The target was Protein takeout, from Aculeata.

Target sequence: MPHYEFLLALFVTNCLSVALPVSEIPSFLKICHQNDPFLNDCLMESVVSLRPYLKNGIPGLGIPACEPFRLEEIEIDQTSGPIHIHARYNNVSIYGGTNFVPKSIRFDLEENIIRLNLYIPRLEMIANYIMDGRILMLPITGNGVAHGNFTDIDVIMALQLTRYCDERTGLIHQRVEDIYVEFDIGYATVYLDNLFDGDETLSAAMNLFLNDNWNMVIEEIRPKLEETIATLIIDFTNVIFSMFPENVLLPS

Starting nanobody (VHH), numbered sequentially along its chain: EVQLVESGGGLVQPGGSLRLSCAASGFSIKKYPMSWVRQAPGKGLEWIGTILRFGVTIYNPSLKSLVTISRDNSKNTLYLQMNSLRAEDTATYYCAALSGGKNEVPSSPYDYWGQGTTVTVSS

Backbone model:
Amino acid sequence: MPHYEFLLALFVTNCLSVALPVSEIPSFLKICHQNDPFLNDCLMESVVSLRPYLKNGIPGLGIPACEPFRLEEIEIDQTSGPIHIHARYNNVSIYGGTNFVPKSIRFDLEENIIRLNLYIPRLEMIANYIMDGRILMLPITGNGVAHGNFTDIDVIMALQLTRYCDERTGLIHQRVEDIYVEFDIGYATVYLDNLFDGDETLSAAMNLFLNDNWNMVIEEIRPKLEETIATLIIDFTNVIFSMFPENVLLPS
Amino acid sequence: EVQLVESGGGLVQPGGSLRLSCAASGFSIKKYPMSWVRQAPGKGLEWIGTILRFGVTIYNPSLKSLVTISRDNSKNTLYLQMNSLRAEDTATYYCAALSGGKNEVPSSPYDYWGQGTTVTVSS
């Protein structure tokens, strides 16, 4: 336990520090105030004003380009129900996420919850994939490029926040403690190349089956998809929240 | 028992490059957002960047053009590539695992810290 008493003293001292100035925030970002009776309208305006900058990234915040949004790897290991697949997607590119339409944003200050409702007209996903398993009674195996198109996506999110004192600065920060994600997809298409070692007949039949039954496939893997989305949102949000204290992002 | 061990520090001339490593044991770096943080002599901690669980990287804007964070999940190792080093980059460099976010009110954003490796940039 060396330094524990030292670290505790630093933590207590730093938690009593005063607010930082707002000058470190990019000028295009609208800052909303907790005491504003129109807080939720201000938050909506802030999100709308931010959207045009997401395509190429926000260097002043260290945020990477979001069109396309790139992920290193997604793994789906579905072993229950009618779908038993082990799939790995690498070098994932997601197009169209920056075309989202915010429907509502509410910050419940009493419960410390952010509630979001978003509409996304279309997402396109392209990735390298390796897949093995079965869907219903049909075997599936492949190693190639996967394409997905998803349209008319509705997303509901609730982010449960909690506060902590950053021991480095002594300032109070928010962080996402838990998240609820629910999505609904109006329509989806998929294409997996090089199924069944390139057998064109089997590949065409499986791709047709997946597209004829896309809603069943999505519903069966929905818990894993929601978990993946939740993890992505929590991680990204918490890095941003760690960079800026609450009194900068949402002053009184 | 969890350990993070940084290595690869040393003396480097201005304009030079250096690659730091952080070997993790007792947990999988794939399951945590992983950060590099530095502390110059007489100064506070400065965040360099973070690689998220799905491989997205987010950098301190003032350092973004100078650094690259990567990892090798099969070796359970995090890397920091630094280029065009300047005297103000002289610091002790730490790797850290960020809290997963779900199970507790944190007193710190980091669950685990390394011991640090020292980089000295001087002519």

All complexes were modelled, so the structures and binding outcomes are predictions, not measurements.

The first candidate carried L52F in the binder's CDR2, where leucine rested against target helix residues D235 and F236. With this swap, the starting design, which served as the reference, was predicted to be matched as a binder. Phenylalanine also reached target V239, but the pose shifted: new contacts formed elsewhere, while binder K30 lost its salt bridge to target E73 and binder R53 its backbone hydrogen bond to target D235. Gains and losses probably cancelled, and leucine stayed.

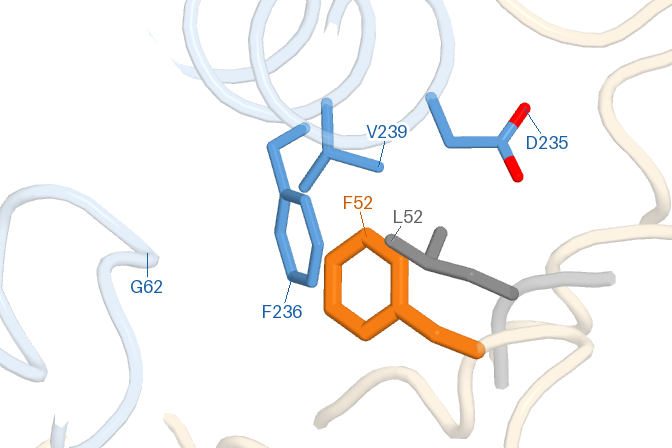
L52F is shown beside target D235, F236 and V239, with the old side chain gray, the new one orange and target residues blue. These views use one predicted model apiece and draw its polar contacts as dashes; only those that persist from model to model count as bonds in the text.

Next came G100A in CDR3, where glycine only grazed target R175. In this variant, the predicted bond with the target was stronger than in the reference. Alanine made the same glancing contact, so the contacts did not explain the gain, although replacing a flexible glycine may have steadied the loop. This candidate became the reference.

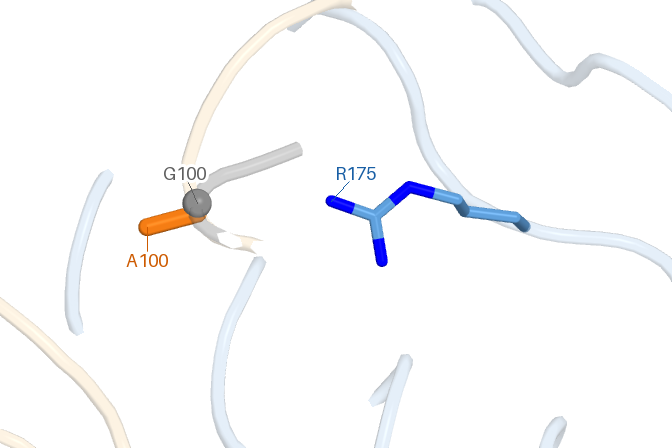
G100A is shown beside target R175.

R53Y replaced a CDR2 arginine that lay against target T231 and D235, holding the latter through a salt bridge and a backbone hydrogen bond. With the swap applied, predicted binding was greatly reduced. The complex could not be modelled reliably, leaving no new contacts to interpret. Tyrosine lacks the positive charge that complements aspartate, a plausible cause of the loss. Arginine was kept.

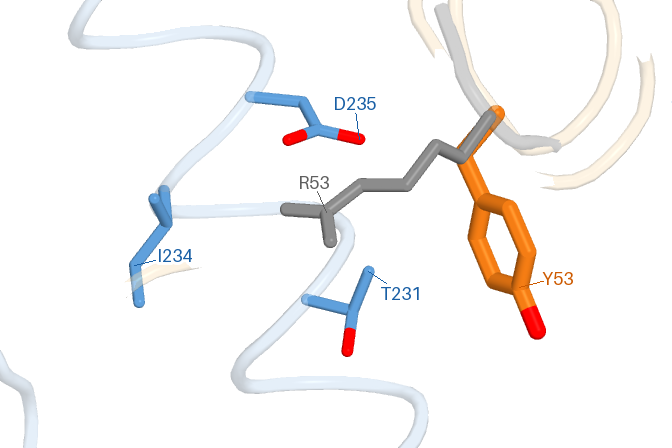
R53Y is shown with target T231, I234 and D235.

F54Y added a hydroxyl to a CDR2 phenylalanine that sat against target helix residues T228, T231 and L232 and shared a backbone hydrogen bond with target E72. The candidate was predicted to roughly equal the reference, which stood. Tyrosine preserved those interactions, though contacts elsewhere lapsed, including binder T50 with target V239. The hydroxyl apparently offered no net benefit.

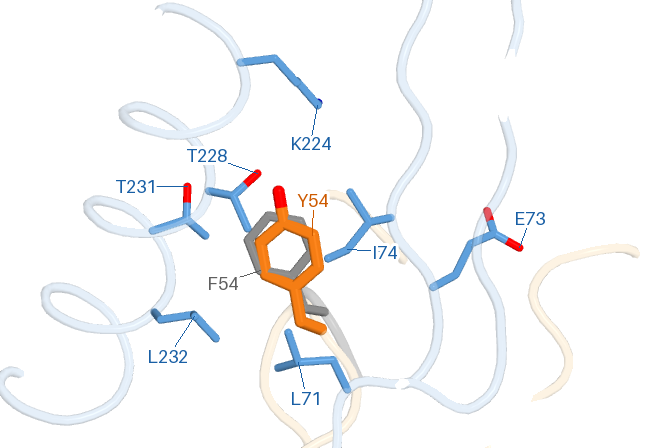
F54Y is shown with target L71, T228, T231 and L232.

I58M changed a CDR2 isoleucine that touched target loop residue G62 and helix residues F236 and V239. In this variant, the modelled bond was far stronger than in the reference. Methionine kept the same partners, and nearby binder V56 gained contact with target F236. A flexible, unbranched side chain probably fitted this hydrophobic patch more comfortably than isoleucine, which branches close to the backbone. The swap joined G100A in the reference.

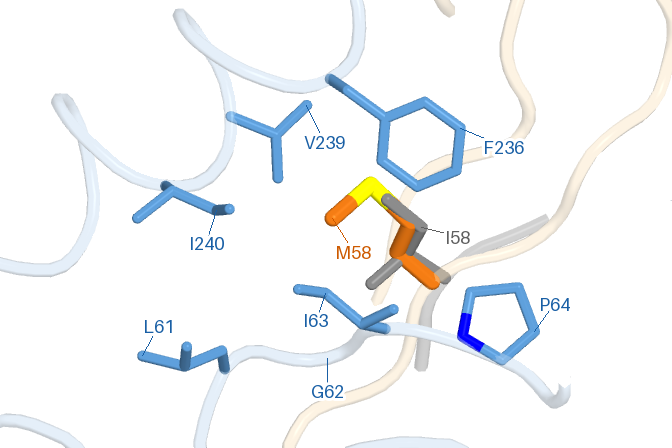
I58M is shown among target G62, F236, V239 and I240.

F54L returned to the binder phenylalanine lying against target T228, T231 and L232. With leucine in place, computed binding was enhanced. It retained those neighbours and the backbone hydrogen bond to target E72, and it also contacted target strand residue L71. A smaller hydrophobic group may have settled between helix and strand more easily than either aromatic ring. The swap was carried forward.

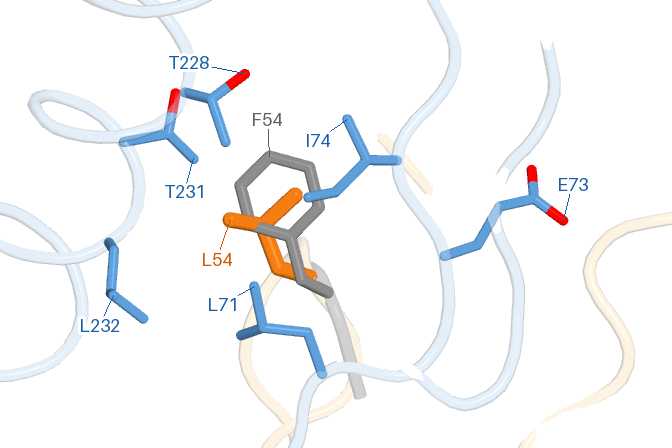
F54L is shown with target L71, T228, T231 and L232.

K31S altered a CDR1 lysine that had no lasting contact with the target. The candidate was expected to bind about as well as the reference. Serine found no partner either, although binder M58 now reached target I240. Position 31 seemed to contribute little to the interface, and the swap was not adopted.

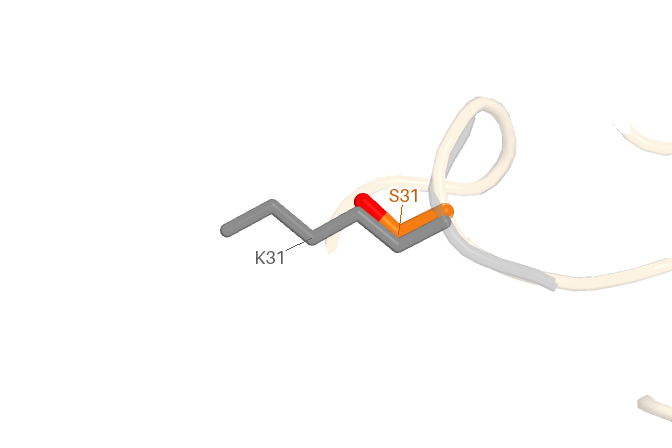
K31S is shown with no target residue near enough to draw.

K102H replaced a CDR3 lysine that formed a salt bridge with target D178. In this variant, the predicted bond was about as strong as in the reference, which stayed unchanged. Histidine lost the bridge and made no persistent contact of its own. That charge pair was probably worth little, as often happens when water competes for both partners.

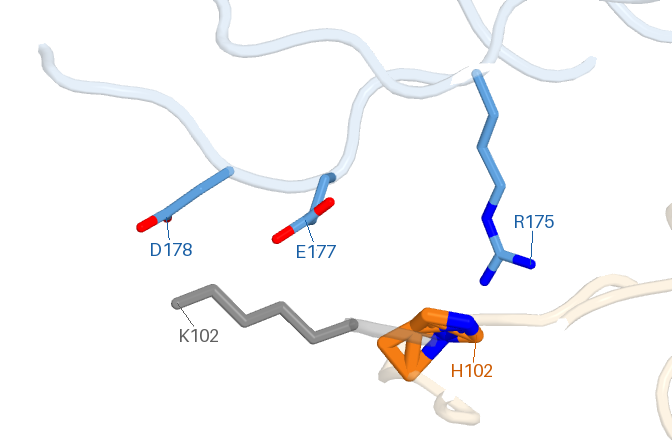
K102H is shown near target R175, E177 and D178.

K30G removed a CDR1 side chain that, in the current reference, only brushed target E75. With the swap applied, predicted binding was maintained. Glycine had no stable partner, suggesting that this lysine was dispensable too. With nothing gained, the reference kept K30.

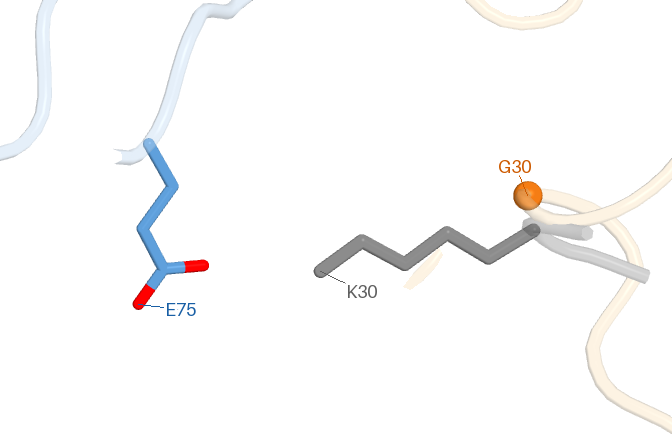
K30G is shown near target E75.

N103Q lengthened a CDR3 asparagine that made a backbone hydrogen bond to target R175. With this swap, the reference was predicted to be outperformed. Glutamine traded that bond for side-chain packing against target strand residues Y164 and R175, while binder P106 lost touch with Y164. The extra methylene probably helped the amide reach across these broad side chains. This candidate became the reference.

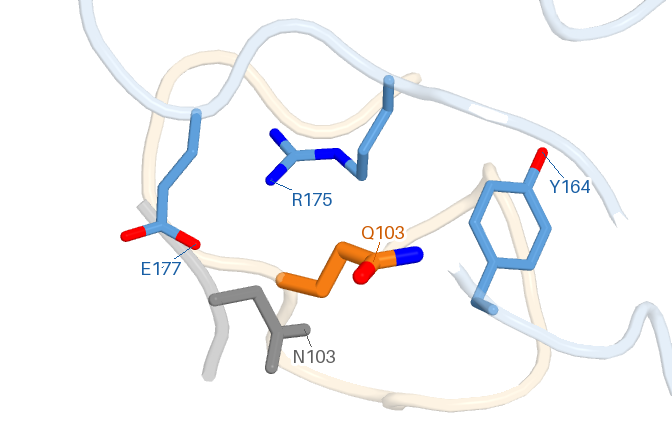
N103Q is shown with target Y164, R175 and E177.

P109N exchanged a CDR3 proline nestled against target Y164 and S242. In this variant, the computed bond was weaker than in the reference. Asparagine held only Y164, while binder L98 lost target V239 and binder Q103 lost target R175. Proline's rigid ring may have both supplied contact surface and positioned the rest of the loop. Proline was retained.

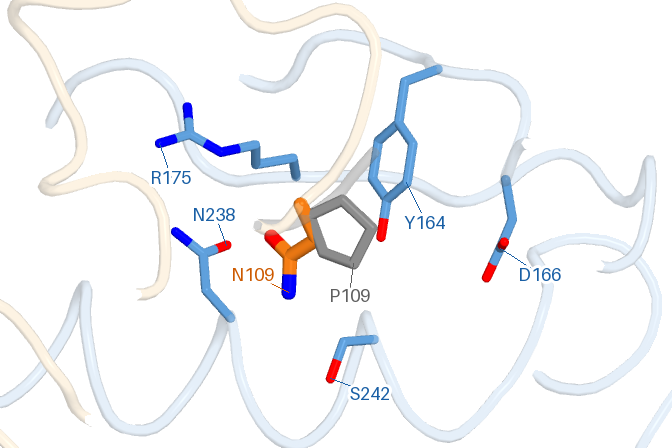
P109N is shown with target Y164, R175 and S242.

S107F replaced a CDR3 serine that lay against target loop residue E167, hydrogen bonding to it through both backbone and side chain. With the swap applied, predicted binding was reduced. Phenylalanine kept the backbone bond and touched target F11 as well as E167, but the side-chain bond vanished, as did the contact of binder L98 with target V239. The added hydrophobic surface apparently could not make up for the hydroxyl, and serine stayed.

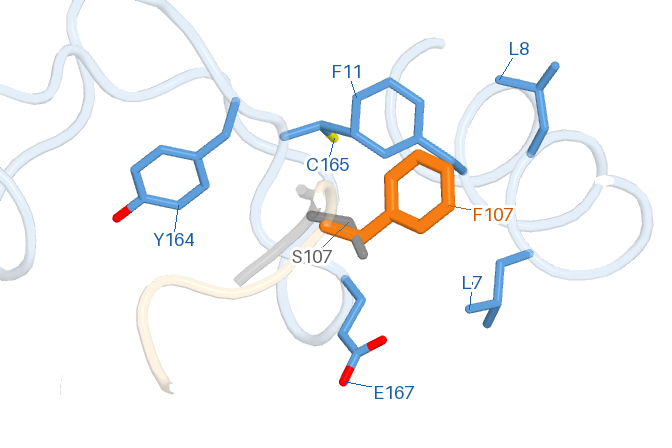
S107F is shown with target F11, Y164 and E167.

M58L changed the binder methionine that by then touched target G62, F236, V239 and I240. Against this candidate, the reference was predicted to remain by far the better binder. Leucine kept target F236 and V239 and picked up P64, but lost G62 and I240. Binder S107 also lost a hydrogen bond to target E167. Since leucine and methionine are both hydrophobic and similar in size, the branched shape was the likely problem, as with isoleucine.

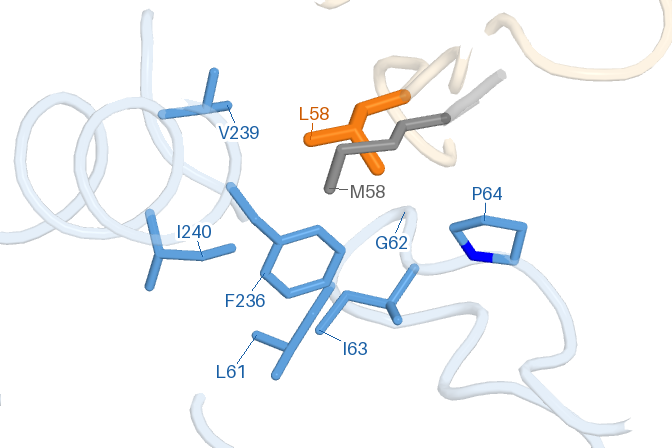
M58L is shown among target G62, P64, F236, V239 and I240.

L54R put a charge where the binder's leucine met target T228, T231 and L232. In this variant, the modelled bond was far weaker than in the reference. Arginine kept the backbone bond to target E72 and hydrogen bonded to T228, but lost T231 and L232. Placing a charge at this partly hydrophobic site probably cost more than new contacts, including some in CDR3, could repay. Leucine remained.

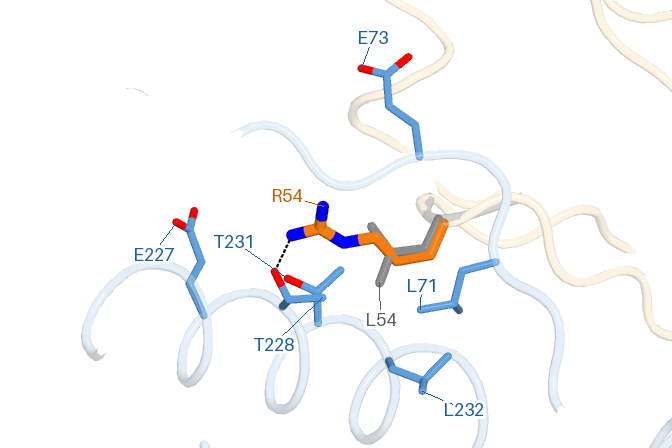
L54R is shown with target L71, T228, T231 and L232.

M58F introduced a ring in place of the binder methionine contacting target G62, F236, V239 and I240. With the swap applied, computed binding was sharply reduced. Phenylalanine met target I63 and P64 instead of G62 and I240, the pose shifted, and binder W47 and T50 both lost target V239. The rigid ring seemed too bulky to fit without displacing its neighbours, and the swap was dropped.

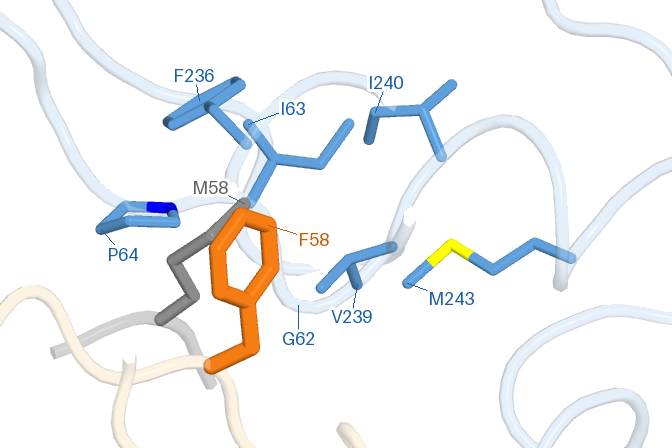
M58F is shown among target I63, P64, F236 and V239.

S107K revisited the binder serine hydrogen bonded to target E167. The reference was predicted to stay the better binder. Lysine still lay against E167 and kept the backbone bond, but it lost the side-chain hydrogen bond and formed no salt bridge, despite the opposite charges. Binder S99 and P106 gained contacts without offsetting this. As with phenylalanine, losing a short, well-placed hydroxyl was the likely cause.

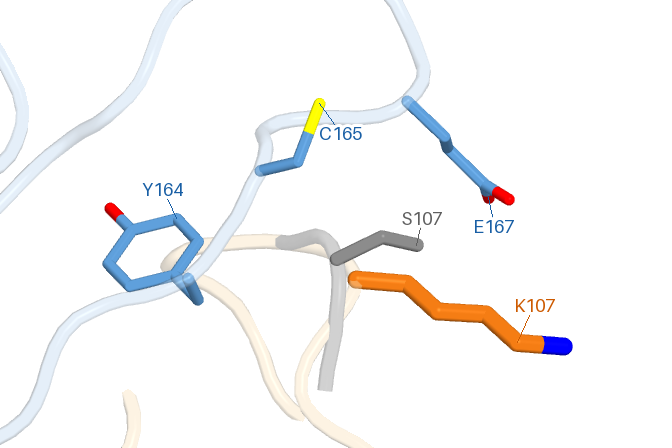
S107K is shown with target Y164, C165 and E167.

The best design overall carried F54L+I58M+G100A+N103Q. It was predicted to bind far better than the starting nanobody, and its interface was modelled with confidence.

Final sequence: EVQLVESGGGLVQPGGSLRLSCAASGFSIKKYPMSWVRQAPGKGLEWIGTILRLGVTMYNPSLKSLVTISRDNSKNTLYLQMNSLRAEDTATYYCAALSAGKQEVPSSPYDYWGQGTTVTVSS

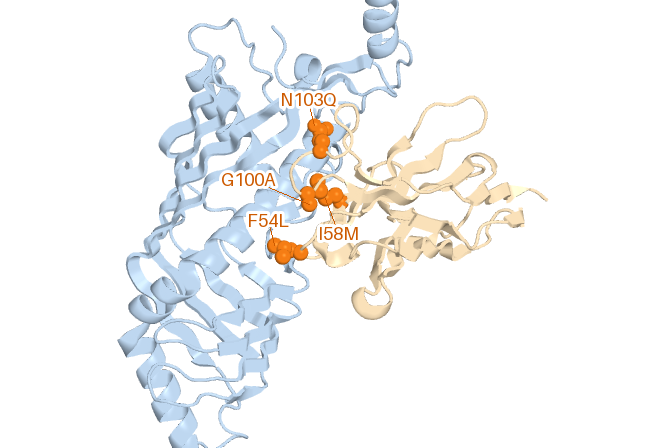
The whole final complex is shown with the target pale blue, the binder pale orange and the side chains that differ from the start as orange spheres.

The predictions favored a binder whose CDR2 fitted closely against the target's helical stretch from T228 to I240. Binder position 58 did best with flexible, unbranched methionine, position 54 with compact, hydrophobic leucine, and position 53 with arginine paired to target D235. In CDR3, they favored alanine at 100, glutamine at 103 against target Y164 and R175, serine at 107 hydrogen bonded to target E167, and proline at 109. The binder's lysines at 30, 31 and 102 could each be replaced with little predicted effect, and neither phenylalanine at 52 nor tyrosine at 54 offered an advantage.

The choices to avoid, according to these predictions, were branched or aromatic side chains at binder position 58, a positive charge at 54, bulky replacements for serine 107, and the loss of arginine 53 or proline 109.